# Reading a Helical Surface: VH and VL Mutations Around a Greasy Patch

A binder for this target has to solve two problems at once. The site is built from helices, and its middle is greasy: Pro78, Ile81, Met83, Phe86 and Phe89 offer carbon-rich surface that wants to be covered. Around and between them sit polar and charged groups, including Glu82, His39, Asn85 and Ser90, which lose contact with water when a binder lands and need something in return.

The target is a DUF3349 domain-containing protein from Brevibacillus, and the binder is an antibody Fv, with a VH and a VL chain. Every structure and outcome here is computed by a prediction model; none has been measured at the bench. Residues are numbered sequentially along each chain.

Target sequence: MSEKHASSLKSTYILLDKAFPNGIDERHYFSLLKVLYEHLSDRNLAEVISKVSGKAESIVLNDIYKVAANIVTCEEVPTVIEMLNFCGFSKWIEEE

Starting design: VH: EVQLVESGGGLVQPGGSLRLSCAASGYTFSSYSIHWVRQAPGKGLEWIGGINAKLGKTIFSPKFKGRFTISADTSKNTAYLQMNSLRAEDTAVYYCARVNSDEGFAYWGQGTLVTVSS VL: DIQMTQSPSSLSASVGDRVTITCRASSSIDSQFLHWYQQKPGKAPKLLIYSATKLASGVPSRFSGSRSGTDFTLTISSLQPEDFATYYCQQAYTGLTFGQGTKVEIK

Computed backbone of the complex, before any changes:
């Protein structure tokens, strides 16, 4: 699973703006990548997170590969899921 | 030390309204979401919805969206369940519970009984 | 939202018996989003097992949880008189949904 339609990026930005209105903090960063990795292509995930976090897209893509390879610890996945659920996660999954 | 106390239950006629309170103590109120769960007599647990005060957001089970609303007053460390257009099938014990993200509902109140009867 | 189908609805067993209760998720969920609760008559539910396999504080080791595919299982290895209760599973991935409950009665 690696490709999503462009329309899902709009809804993804809306979801992230609601859940992380002040940007993506370091505590939740890798766990958020792990959650969204299950639903977005690497390219789309890197693009979205780059725009929201301000990190270069190449840096984000590298971080995605670390998550996919289980090189980094993602201990905040349940917290991130709870945050996203308050912000429309269930509907967002249906639209992916 | 974490304590949740529901109040505001009682007898109400069909079509009426009632507001329940969940007073929370022993932790930083805005750091955890508060949820409402009900249990009709002899029946199972039914999730209603919750509030995350830090995000300023509510979530609802689809069944309850529209008739019930959830709010919080962070200055009083209290969450509220506003129930409108009550029906006999809304008769239940209403619990509030705090979510610990990886542990589910680790803390529960003792419940408050709502009886909807003519 | 993910639905949980719990079975059996009730059971009777003797002290010392091994008891097994199953919850089936309507779609696959990670173990970290499945929790079990014990509820005794007239009391609020009490967290028993979280993240499918982890015992909550103060819960005796005769309780255990496991997963096989979309089936999650609660096991009481040697039933005690104080284990008379109703047990609920609950998923926390999308929304929050409870199983219908299993009433355990001691013969």
């Amino acid at each position: 699973m690696s490709e999503k339609h462009a329309s899902s990026l709009k809804s993804t930005y809306i979801l992230l703006d609601k859940a992380f209105p002040n940007g993506i903090d370091e505590r939740h960063y890798f766990s958020l990548l792990k959650v969204l990795y299950e639903h977005l292509s690497d390219r789309n995930l890197a693009e979205v997170i780059s725009k929201v976090s301000g990190k270069a897209e190449s840096i984000v893509l590298n971080d995605i590969y670390k998550v996919a390879a289980n090189i980094v610890t993602c201990e905040e996945v349940p917290t991130v899921i709870e945050m996203l659920n308050f912000c429309g996660f269930s509907k967002w999954i249906e639209e992916e | 030390e974490v304590q949740l106390v529901e109040s505001g239950g009682g007898l109400v006629q069909p079509g009426g309204s009632l507001r329940l309170s969940c007073a929370a103590s022993g932790y930083t109120f805005s750091s955890y979401s508060i949820h409402w769960v009900r249990q009709a007599p002899g029946k199972g647990l039914e999730w209603i919805g919750g509030i995350n005060a830090k995000l300023g957001k509510t979530i609802f089970s689809p069944k309850f969206k529209g008739r019930f609303t959830i709010s919080a007053d962070t200055s009083k460390n209290t969450a509220y369940l506003q129930m409108n257009s009550l029906r006999a099938e809304d008769t239940a014990v209403y619990y509030c519970a705090r979510v610990n993200s990886d542990e589910g509902f680790a803390y529960w109140g003792q419940g408050t009984l709502v009886t909807v009867s003519s | 939202d993910i639905q949980m189908t719990q079975s059996p609805s009730s059971l009777s067993a003797s002290v010392g018996d091994r008891v097994t209760i199953t919850c089936r998720a309507s779609s696959s969920i990670d173990s970290q989003f499945l929790h079990w609760y014990q509820q005794k008559p007239g009391k609020a539910p009490k967290l028993l097992i979280y993240s499918a396999t982890k015992l909550a504080s103060g819960v005796p080791s005769r309780f255990s949880g496991s997963r096989s595919g979309t089936d999650f299982t609660l096991t009481i290895s040697s039933l005690q008189p104080e284990d008379f209760a109703t047990y609920y599973c609950q998923q926390a991935y999308t929304g929050l949904t409870f199983g219908q409950g299993t009433k355990v009665e001691i013969k």

In the starting design, VH covers target Phe86 with Ser33, His35, Asn52, Lys57 and Ile59, while VL reaches Ile81, Asn85, Phe89 and Ser90. Each variant below is compared with the parent sequence, meaning the best design so far.

## 1. VH Ser33, VH Leu55 and VL Tyr93

Q: What happens when VH Ser33 to Gly, VH Leu55 to Asp and VL Tyr93 to Leu are combined? In the parent, Ser33 hydrogen-bonds to target Glu82 and packs on Phe86. Leu55 packs on Ala19 and Met83. Tyr93 hydrogen-bonds to His39, covers Ile81 and Phe89, and bonds to Asn85 through its backbone.

A: The trio is predicted to strongly destabilize the complex, and the parent stays. The model finds no placement it trusts, so there are no new contacts to read. The mutations remove polar partners and put a charge where a greasy side chain sat, which may be the trouble, but their shares can't be separated.

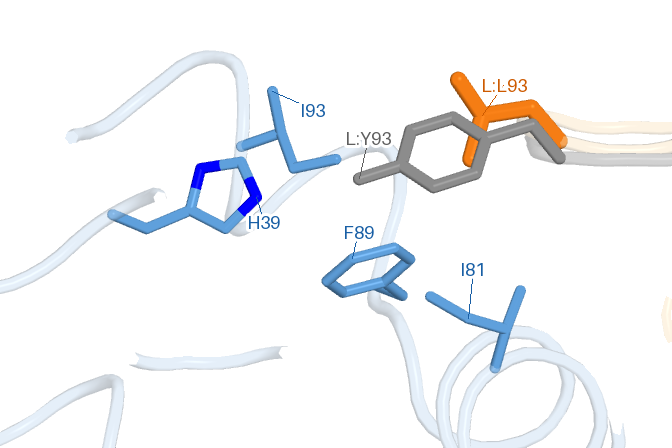
VL Tyr93 to Leu, laid onto the earlier design's pose, near target His39, Ile81, Phe89 and Ile93; old side chain gray, new one orange, target residues blue. Dashes in these pictures mark polar contacts in a single prediction; the text counts only contacts that most of the models share.

## 2. VH Asp102, VL Phe33 and VL Gly95

Q: Can three modest changes be tolerated together: VH Asp102 to Glu, VL Phe33 to Tyr and VL Gly95 to Ser? Asp102 packs on target Pro78, Phe33 covers Pro78 and Ile81, and Gly95 makes a backbone hydrogen bond to Asn85.

A: Computed binding goes down sharply, and the parent is unchanged. Again the predicted pose is too uncertain to show what the new residues do. One possibility is that the hydroxyl added at position 33 sits poorly against greasy Pro78 and Ile81, though this combination doesn't isolate it.

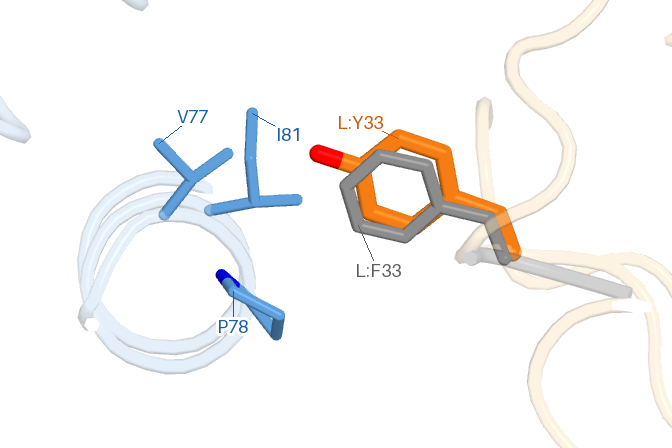
VL Phe33 to Tyr, laid onto the earlier design's pose, near target Val77, Pro78 and Ile81.

## 3. VH Ile51, VL Phe33 and VL Thr94

Q: What if VL Phe33 to Tyr is paired instead with VH Ile51 to Leu and VL Thr94 to Pro? Ile51 makes only marginal contact with target Phe86. Phe33 lies on Pro78 and Ile81, and Thr94 on Phe89 and Ser90.

A: This set is expected to hurt badly, so the parent remains as it was. No dependable arrangement emerges. Proline is rigid and could disturb the VL loop, but the tyrosine is an equally open suspect.

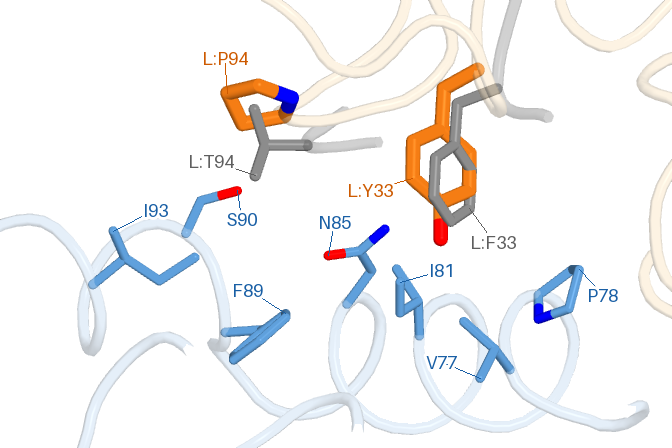
VL Phe33 to Tyr and VL Thr94 to Pro, near target Val77, Pro78, Ile81, Asn85, Phe89, Ser90 and Ile93.

## 4. VL Tyr93 to Ser

Q: How much does VL Tyr93 matter by itself? Here it alone becomes Ser. The tyrosine hydrogen-bonds to target His39, packs on Ile81 and Phe89, and makes a backbone hydrogen bond to Asn85.

A: The single mutation is predicted to be very harmful, and tyrosine stays in the parent. The model no longer settles on a credible interface. Serine keeps a hydroxyl but has no ring, so lost aromatic coverage is a likely reason.

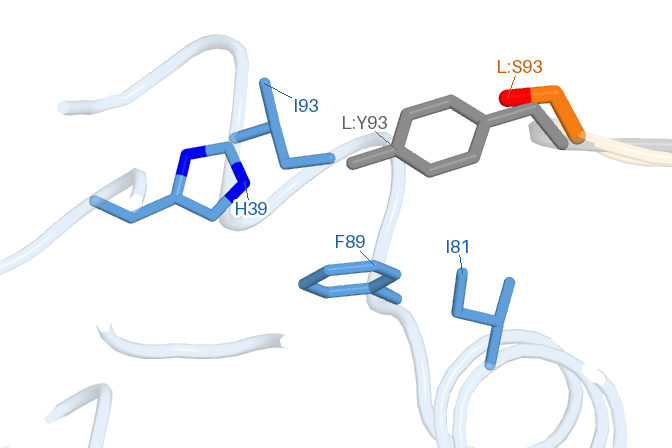
VL Tyr93 to Ser, near target His39, Ile81, Phe89 and Ile93.

## 5. VH Asn52 to Ser

Q: Does the residue at VH 52 need to be as large as asparagine? This variant changes Asn52 to Ser. The asparagine packs on target Phe86.

A: The mutation is predicted to stabilize the complex, and Ser52 joins the parent sequence. Serine still packs on Phe86, and VH Leu55 now reaches Phe86 too. VH Lys54 also comes near target Arg27, a pairing of like charges that is unlikely to be the benefit. Perhaps the smaller side chain leaves Leu55 more room.

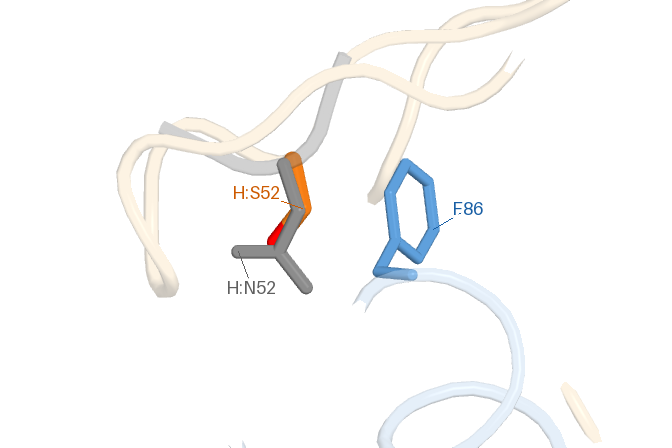
VH Asn52 to Ser, near target Phe86.

## 6. VH Ser52, VL Ser31 and VL Gln32

Q: What does restoring asparagine do when VL changes as well? The mutations are VH Ser52 to Asn, VL Ser31 to Thr and VL Gln32 to Ser. Ser52 packs on target Phe86, Gln32 packs on Pro78, and Ser31 has no lasting contact.

A: Computed binding goes down, and the parent keeps Ser52, Ser31 and Gln32. Asn52 still packs on Phe86, but Leu55 no longer does, and Ser32 is too short to hold the contact with Pro78. The loss agrees with variant 5, though the VL mutations may contribute.

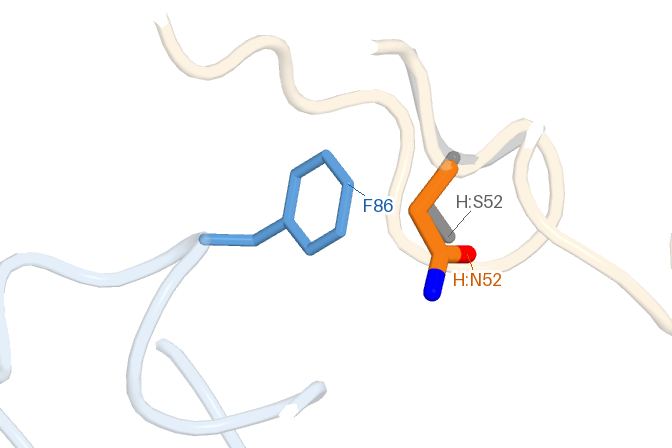
VH Ser52 to Asn, near target Phe86.

## 7. VL Tyr93 to Lys

Q: Could a long, charged side chain stand in for VL Tyr93? This variant makes it Lys. The tyrosine still bonds to target His39, covers Ile81 and Phe89, and holds Asn85 through its backbone.

A: Lysine is predicted to be very harmful here, and the parent is kept. No trustworthy pose results. Lysine has length but no aromatic ring, and its charge is a poor match for Ile81 and Phe89.

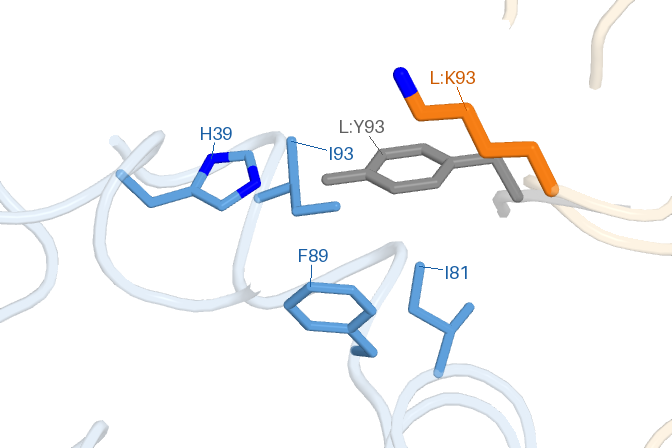
VL Tyr93 to Lys, near target His39, Ile81, Phe89 and Ile93.

## 8. VH Leu55 to Thr

Q: Must VH 55 be fully greasy? Leu55 becomes Thr. In the current parent, the leucine packs on target Met83 and Phe86.

A: The change is predicted to destabilize the complex by a large margin, so Leu55 stays. Thr55 finds no stable partner, and the whole pose shifts. VH His35 leaves Phe86 and VH Lys57 leaves Lys18. Threonine is shorter and more polar, which probably suits Met83 and Phe86 less well.

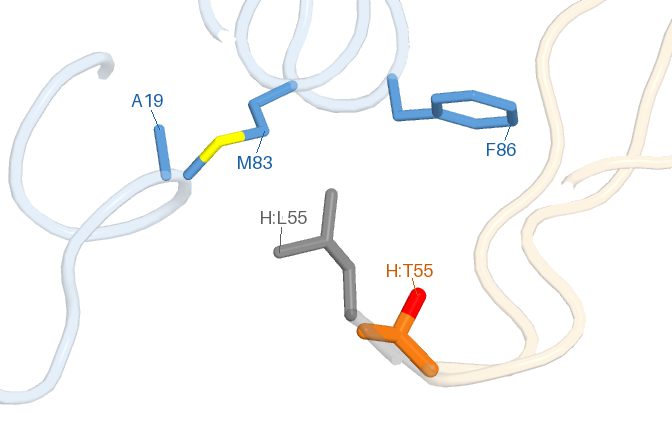
VH Leu55 to Thr, near target Ala19, Met83 and Phe86.

## 9. VH Glu103 to Leu

Q: What is gained or lost by replacing a charged residue that has no steady target contact? Here VH Glu103 becomes Leu.

A: The mutation is expected to help, and Leu103 enters the parent sequence. It packs on target Glu82, and VL Thr94 gains a hydrogen bond to Ser90. Some VH contacts disappear: His35 with Phe86, Lys57 with Lys18, and Ser101 with Pro78. Removing a negative charge near acidic Glu82 is a plausible source of the gain.

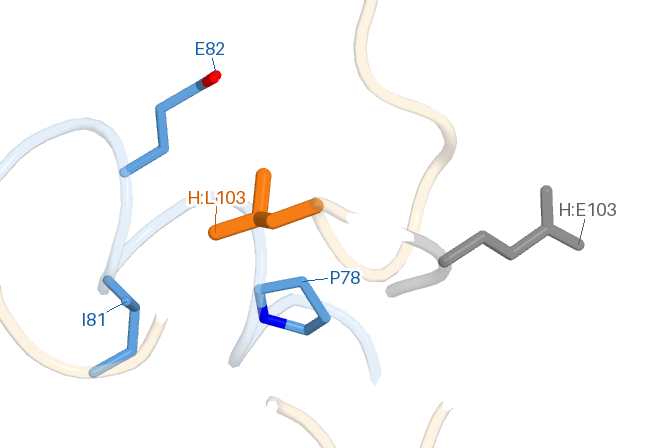
VH Glu103 to Leu, with the old binder laid onto the new pose, near target Pro78, Ile81 and Glu82.

## 10. VH Leu103 to Lys

Q: If Glu82 is acidic, would a positive residue serve better than leucine? Leu103, which packs on target Glu82, becomes Lys.

A: The swap is predicted to be harmless, with computed binding about level, and the parent keeps leucine. Lys103 makes no steady contact, so no salt bridge appears. Ser101 regains Pro78 and a hydrogen bond to Thr79, Lys57 returns to Lys18, and VL Thr94 loses its bond to Ser90. These exchanges may roughly cancel.

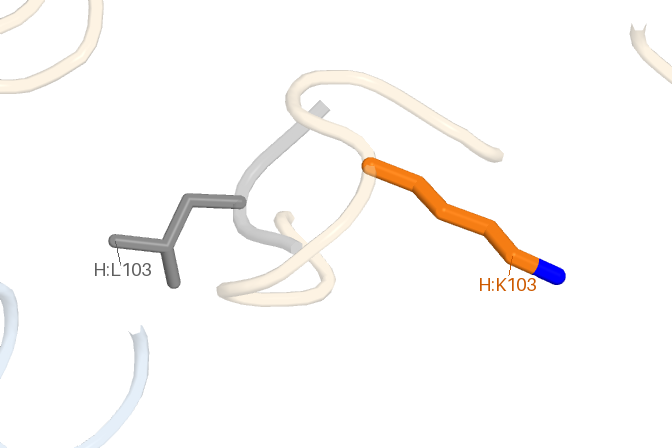
VH Leu103 to Lys, with the old binder laid onto the new pose and no target residue close enough to be drawn.

## 11. VL Phe33 to Tyr

Q: What does VL Phe33 to Tyr do with no other mutation beside it? The phenylalanine packs on target Val77, Pro78 and Ile81.

A: One added hydroxyl is predicted to hurt the complex greatly, and Phe33 is retained. Tyr33 keeps Val77 and Ile81 but loses Pro78. VL Gln32 also leaves Pro78, and VL Gly95 loses its backbone bond to Asn85, while Leu103 gains Pro78. The likely reason is a polar group in greasy surroundings. This mutation was also present in variants 2 and 3, and may have weighed on both.

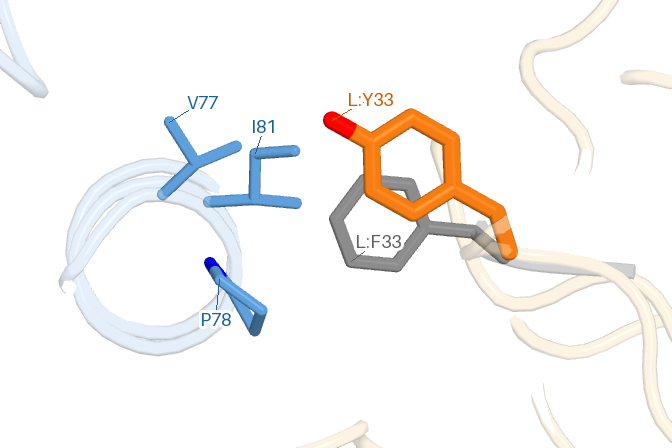
VL Phe33 to Tyr, near target Val77, Pro78 and Ile81.

## 12. VH Ser52 to Thr

Q: Can VH 52 keep its hydroxyl and take on one more methyl group? Ser52, which packs on target Phe86, becomes Thr.

A: Computed binding goes down by a large amount, and serine stays. The model offers no reliable pose, so the contacts can't explain why. Threonine is branched close to the backbone, unlike serine or asparagine, and that shape may not fit here.

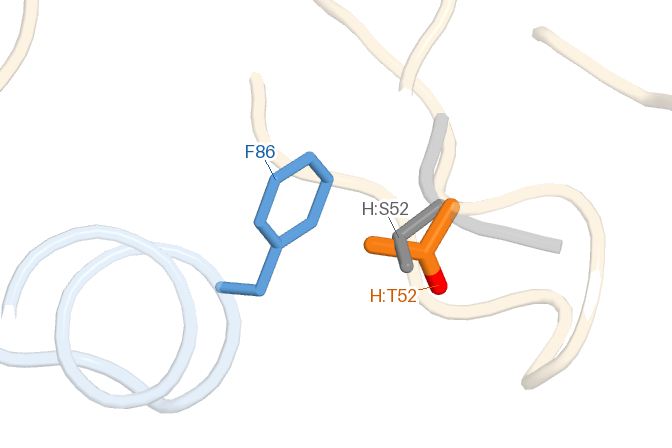
VH Ser52 to Thr, laid onto the earlier design's pose, near target Phe86.

## 13. VH Ile59 to Asn

Q: Is a greasy residue required at VH 59? Ile59, which packs on target Asn85 and Phe86, becomes Asn.

A: The mutation is predicted to be neutral, and the parent keeps isoleucine. Asn59 still packs on Phe86, and its side chain hydrogen-bonds to the backbone of Asn85. A new polar contact probably makes up for the lost greasy surface.

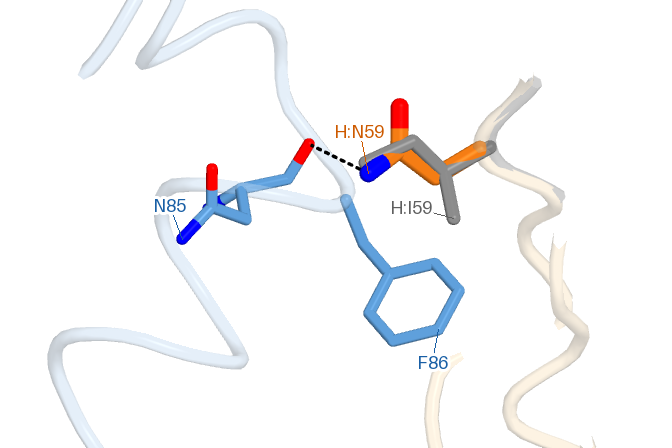
VH Ile59 to Asn, near target Asn85 and Phe86.

## 14. VH Leu103 to Phe

Q: Would a larger greasy side chain at VH 103 cover more of the target? Leu103, packed on target Glu82, becomes Phe.

A: The variant is expected to hurt, and leucine remains. Phe103 does reach further, touching Ile81 as well as Glu82, and VL Thr94 picks up Phe89 but gives up its hydrogen bond to Ser90. The bulkier ring may disturb its neighbors, so more contact is not a better score for the interface here.

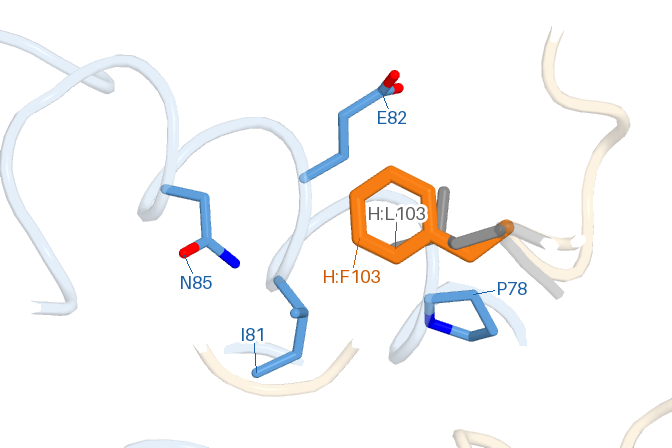
VH Leu103 to Phe, near target Pro78, Ile81, Glu82 and Asn85.

## 15. VH Ser33, VH Gly50 and VH Ile51

Q: Is there spare room beneath the VH loops? The mutations are Ser33 to Phe, Gly50 to Lys and Ile51 to Leu. Ser33 hydrogen-bonds to target Glu82 and packs on Phe86; Gly50 and Ile51 only graze Phe86.

A: Together they are predicted to be severely harmful, and the parent is untouched. No convincing pose survives. Two of the three add considerable bulk near Phe86, so crowding is a reasonable guess, but no single mutation can be blamed.

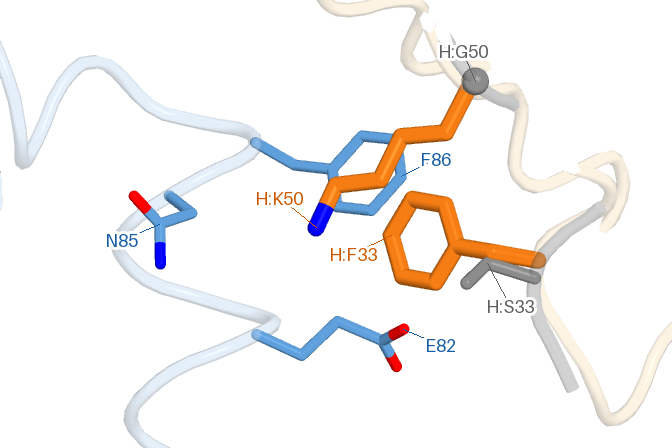
VH Ser33 to Phe and VH Gly50 to Lys, laid onto the earlier design's pose, near target Glu82, Asn85 and Phe86.

## 16. VH Val99, VL Thr94 and VL Gly95

Q: What if VL becomes greasier at its rim while VH becomes slightly more polar? The mutations are VH Val99 to Thr, VL Thr94 to Val and VL Gly95 to Leu. Val99 has only faint contact with target Glu82, Thr94 bonds to and packs on Ser90, and Gly95 bonds to Asn85 through its backbone.

A: The combination is predicted to be helpful, and all three mutations enter the parent. Val94 packs on Phe89, Ser90 and Ile93. Leu95 keeps the backbone bond and adds packing on Ser90, while Thr99 changes little. VH Ile59 loses Asn85 and VL Tyr93 loses Phe89. Added greasy surface on VL is the likeliest reason, but the three are not separated.

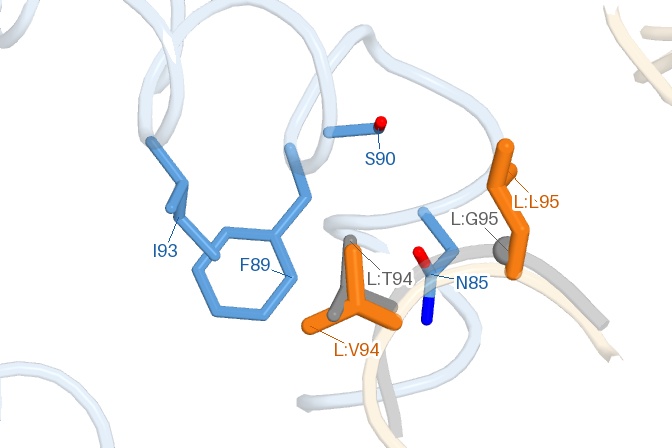
VL Thr94 to Val and VL Gly95 to Leu, near target Asn85, Phe89, Ser90 and Ile93.

## 17. VH Ile59, VL Ala92 and VL Val94

Q: Can two big aromatic residues extend the interface? VH Ile59 becomes Phe, VL Ala92 becomes Trp, and VL Val94 becomes Thr. Ile59 packs on target Phe86, Ala92 has slight contact with Ile81 and Asn85, and Val94 covers Phe89, Ser90 and Ile93.

A: The set is predicted to destabilize the complex strongly, and the parent stands. Phe59 gains Asn85 and Trp92 packs on Glu82, but Thr94 loses Ile93. Leu95 loses its backbone bond to Asn85, and Gln32 and Phe33 both leave Pro78. The added bulk may push VL out of place, though the blame can't be divided.

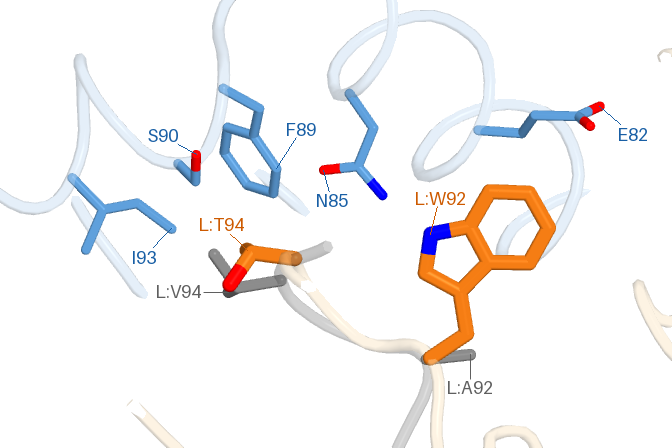
VL Val94 to Thr and VL Ala92 to Trp, near target Glu82, Asn85, Phe89, Ser90 and Ile93.

## The overall best

The best design is the parent after variant 16. It carries VH Asn52 to Ser, Val99 to Thr and Glu103 to Leu, with VL Thr94 to Val and Gly95 to Leu. It is predicted to bind far better than the starting design.

Final design: VH: EVQLVESGGGLVQPGGSLRLSCAASGYTFSSYSIHWVRQAPGKGLEWIGGISAKLGKTIFSPKFKGRFTISADTSKNTAYLQMNSLRAEDTAVYYCARTNSDLGFAYWGQGTLVTVSS VL: DIQMTQSPSSLSASVGDRVTITCRASSSIDSQFLHWYQQKPGKAPKLLIYSATKLASGVPSRFSGSRSGTDFTLTISSLQPEDFATYYCQQAYVLLTFGQGTKVEIK

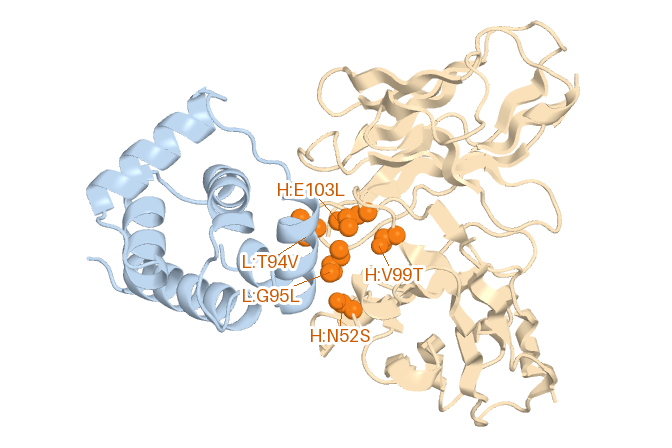
The whole final complex, target pale blue and binder pale orange, with the side chains that differ from the start as orange spheres.

## What this target wants from a binder

The predictions favor a VL anchored by two aromatic residues that are not interchangeable. Position 93 wants tyrosine, which combines a ring over Ile81 with a hydrogen bond to His39; serine and lysine each fail there alone. Position 33 wants phenylalanine against Val77, Pro78 and Ile81, and even tyrosine's extra hydroxyl is costly.

On VH, position 55 favors leucine against Met83 and Phe86, and threonine is a poor substitute. Position 52 favors small serine beside Phe86, with threonine much worse. Position 103 does better with leucine than with glutamate or phenylalanine, while lysine is about as good. Position 59 is more forgiving: isoleucine and asparagine come out level.

Other lessons are less certain. Valine at VL 94 and leucine at VL 95 look useful beside Ser90, but they were tested together with VH Thr99. VH Ser33 looks worth keeping for its bond to Glu82, though it was only ever changed in company. Overall, the predictions advise against polar groups in the greasy pocket, negative charge near Glu82, and bulk added merely to gain contacts.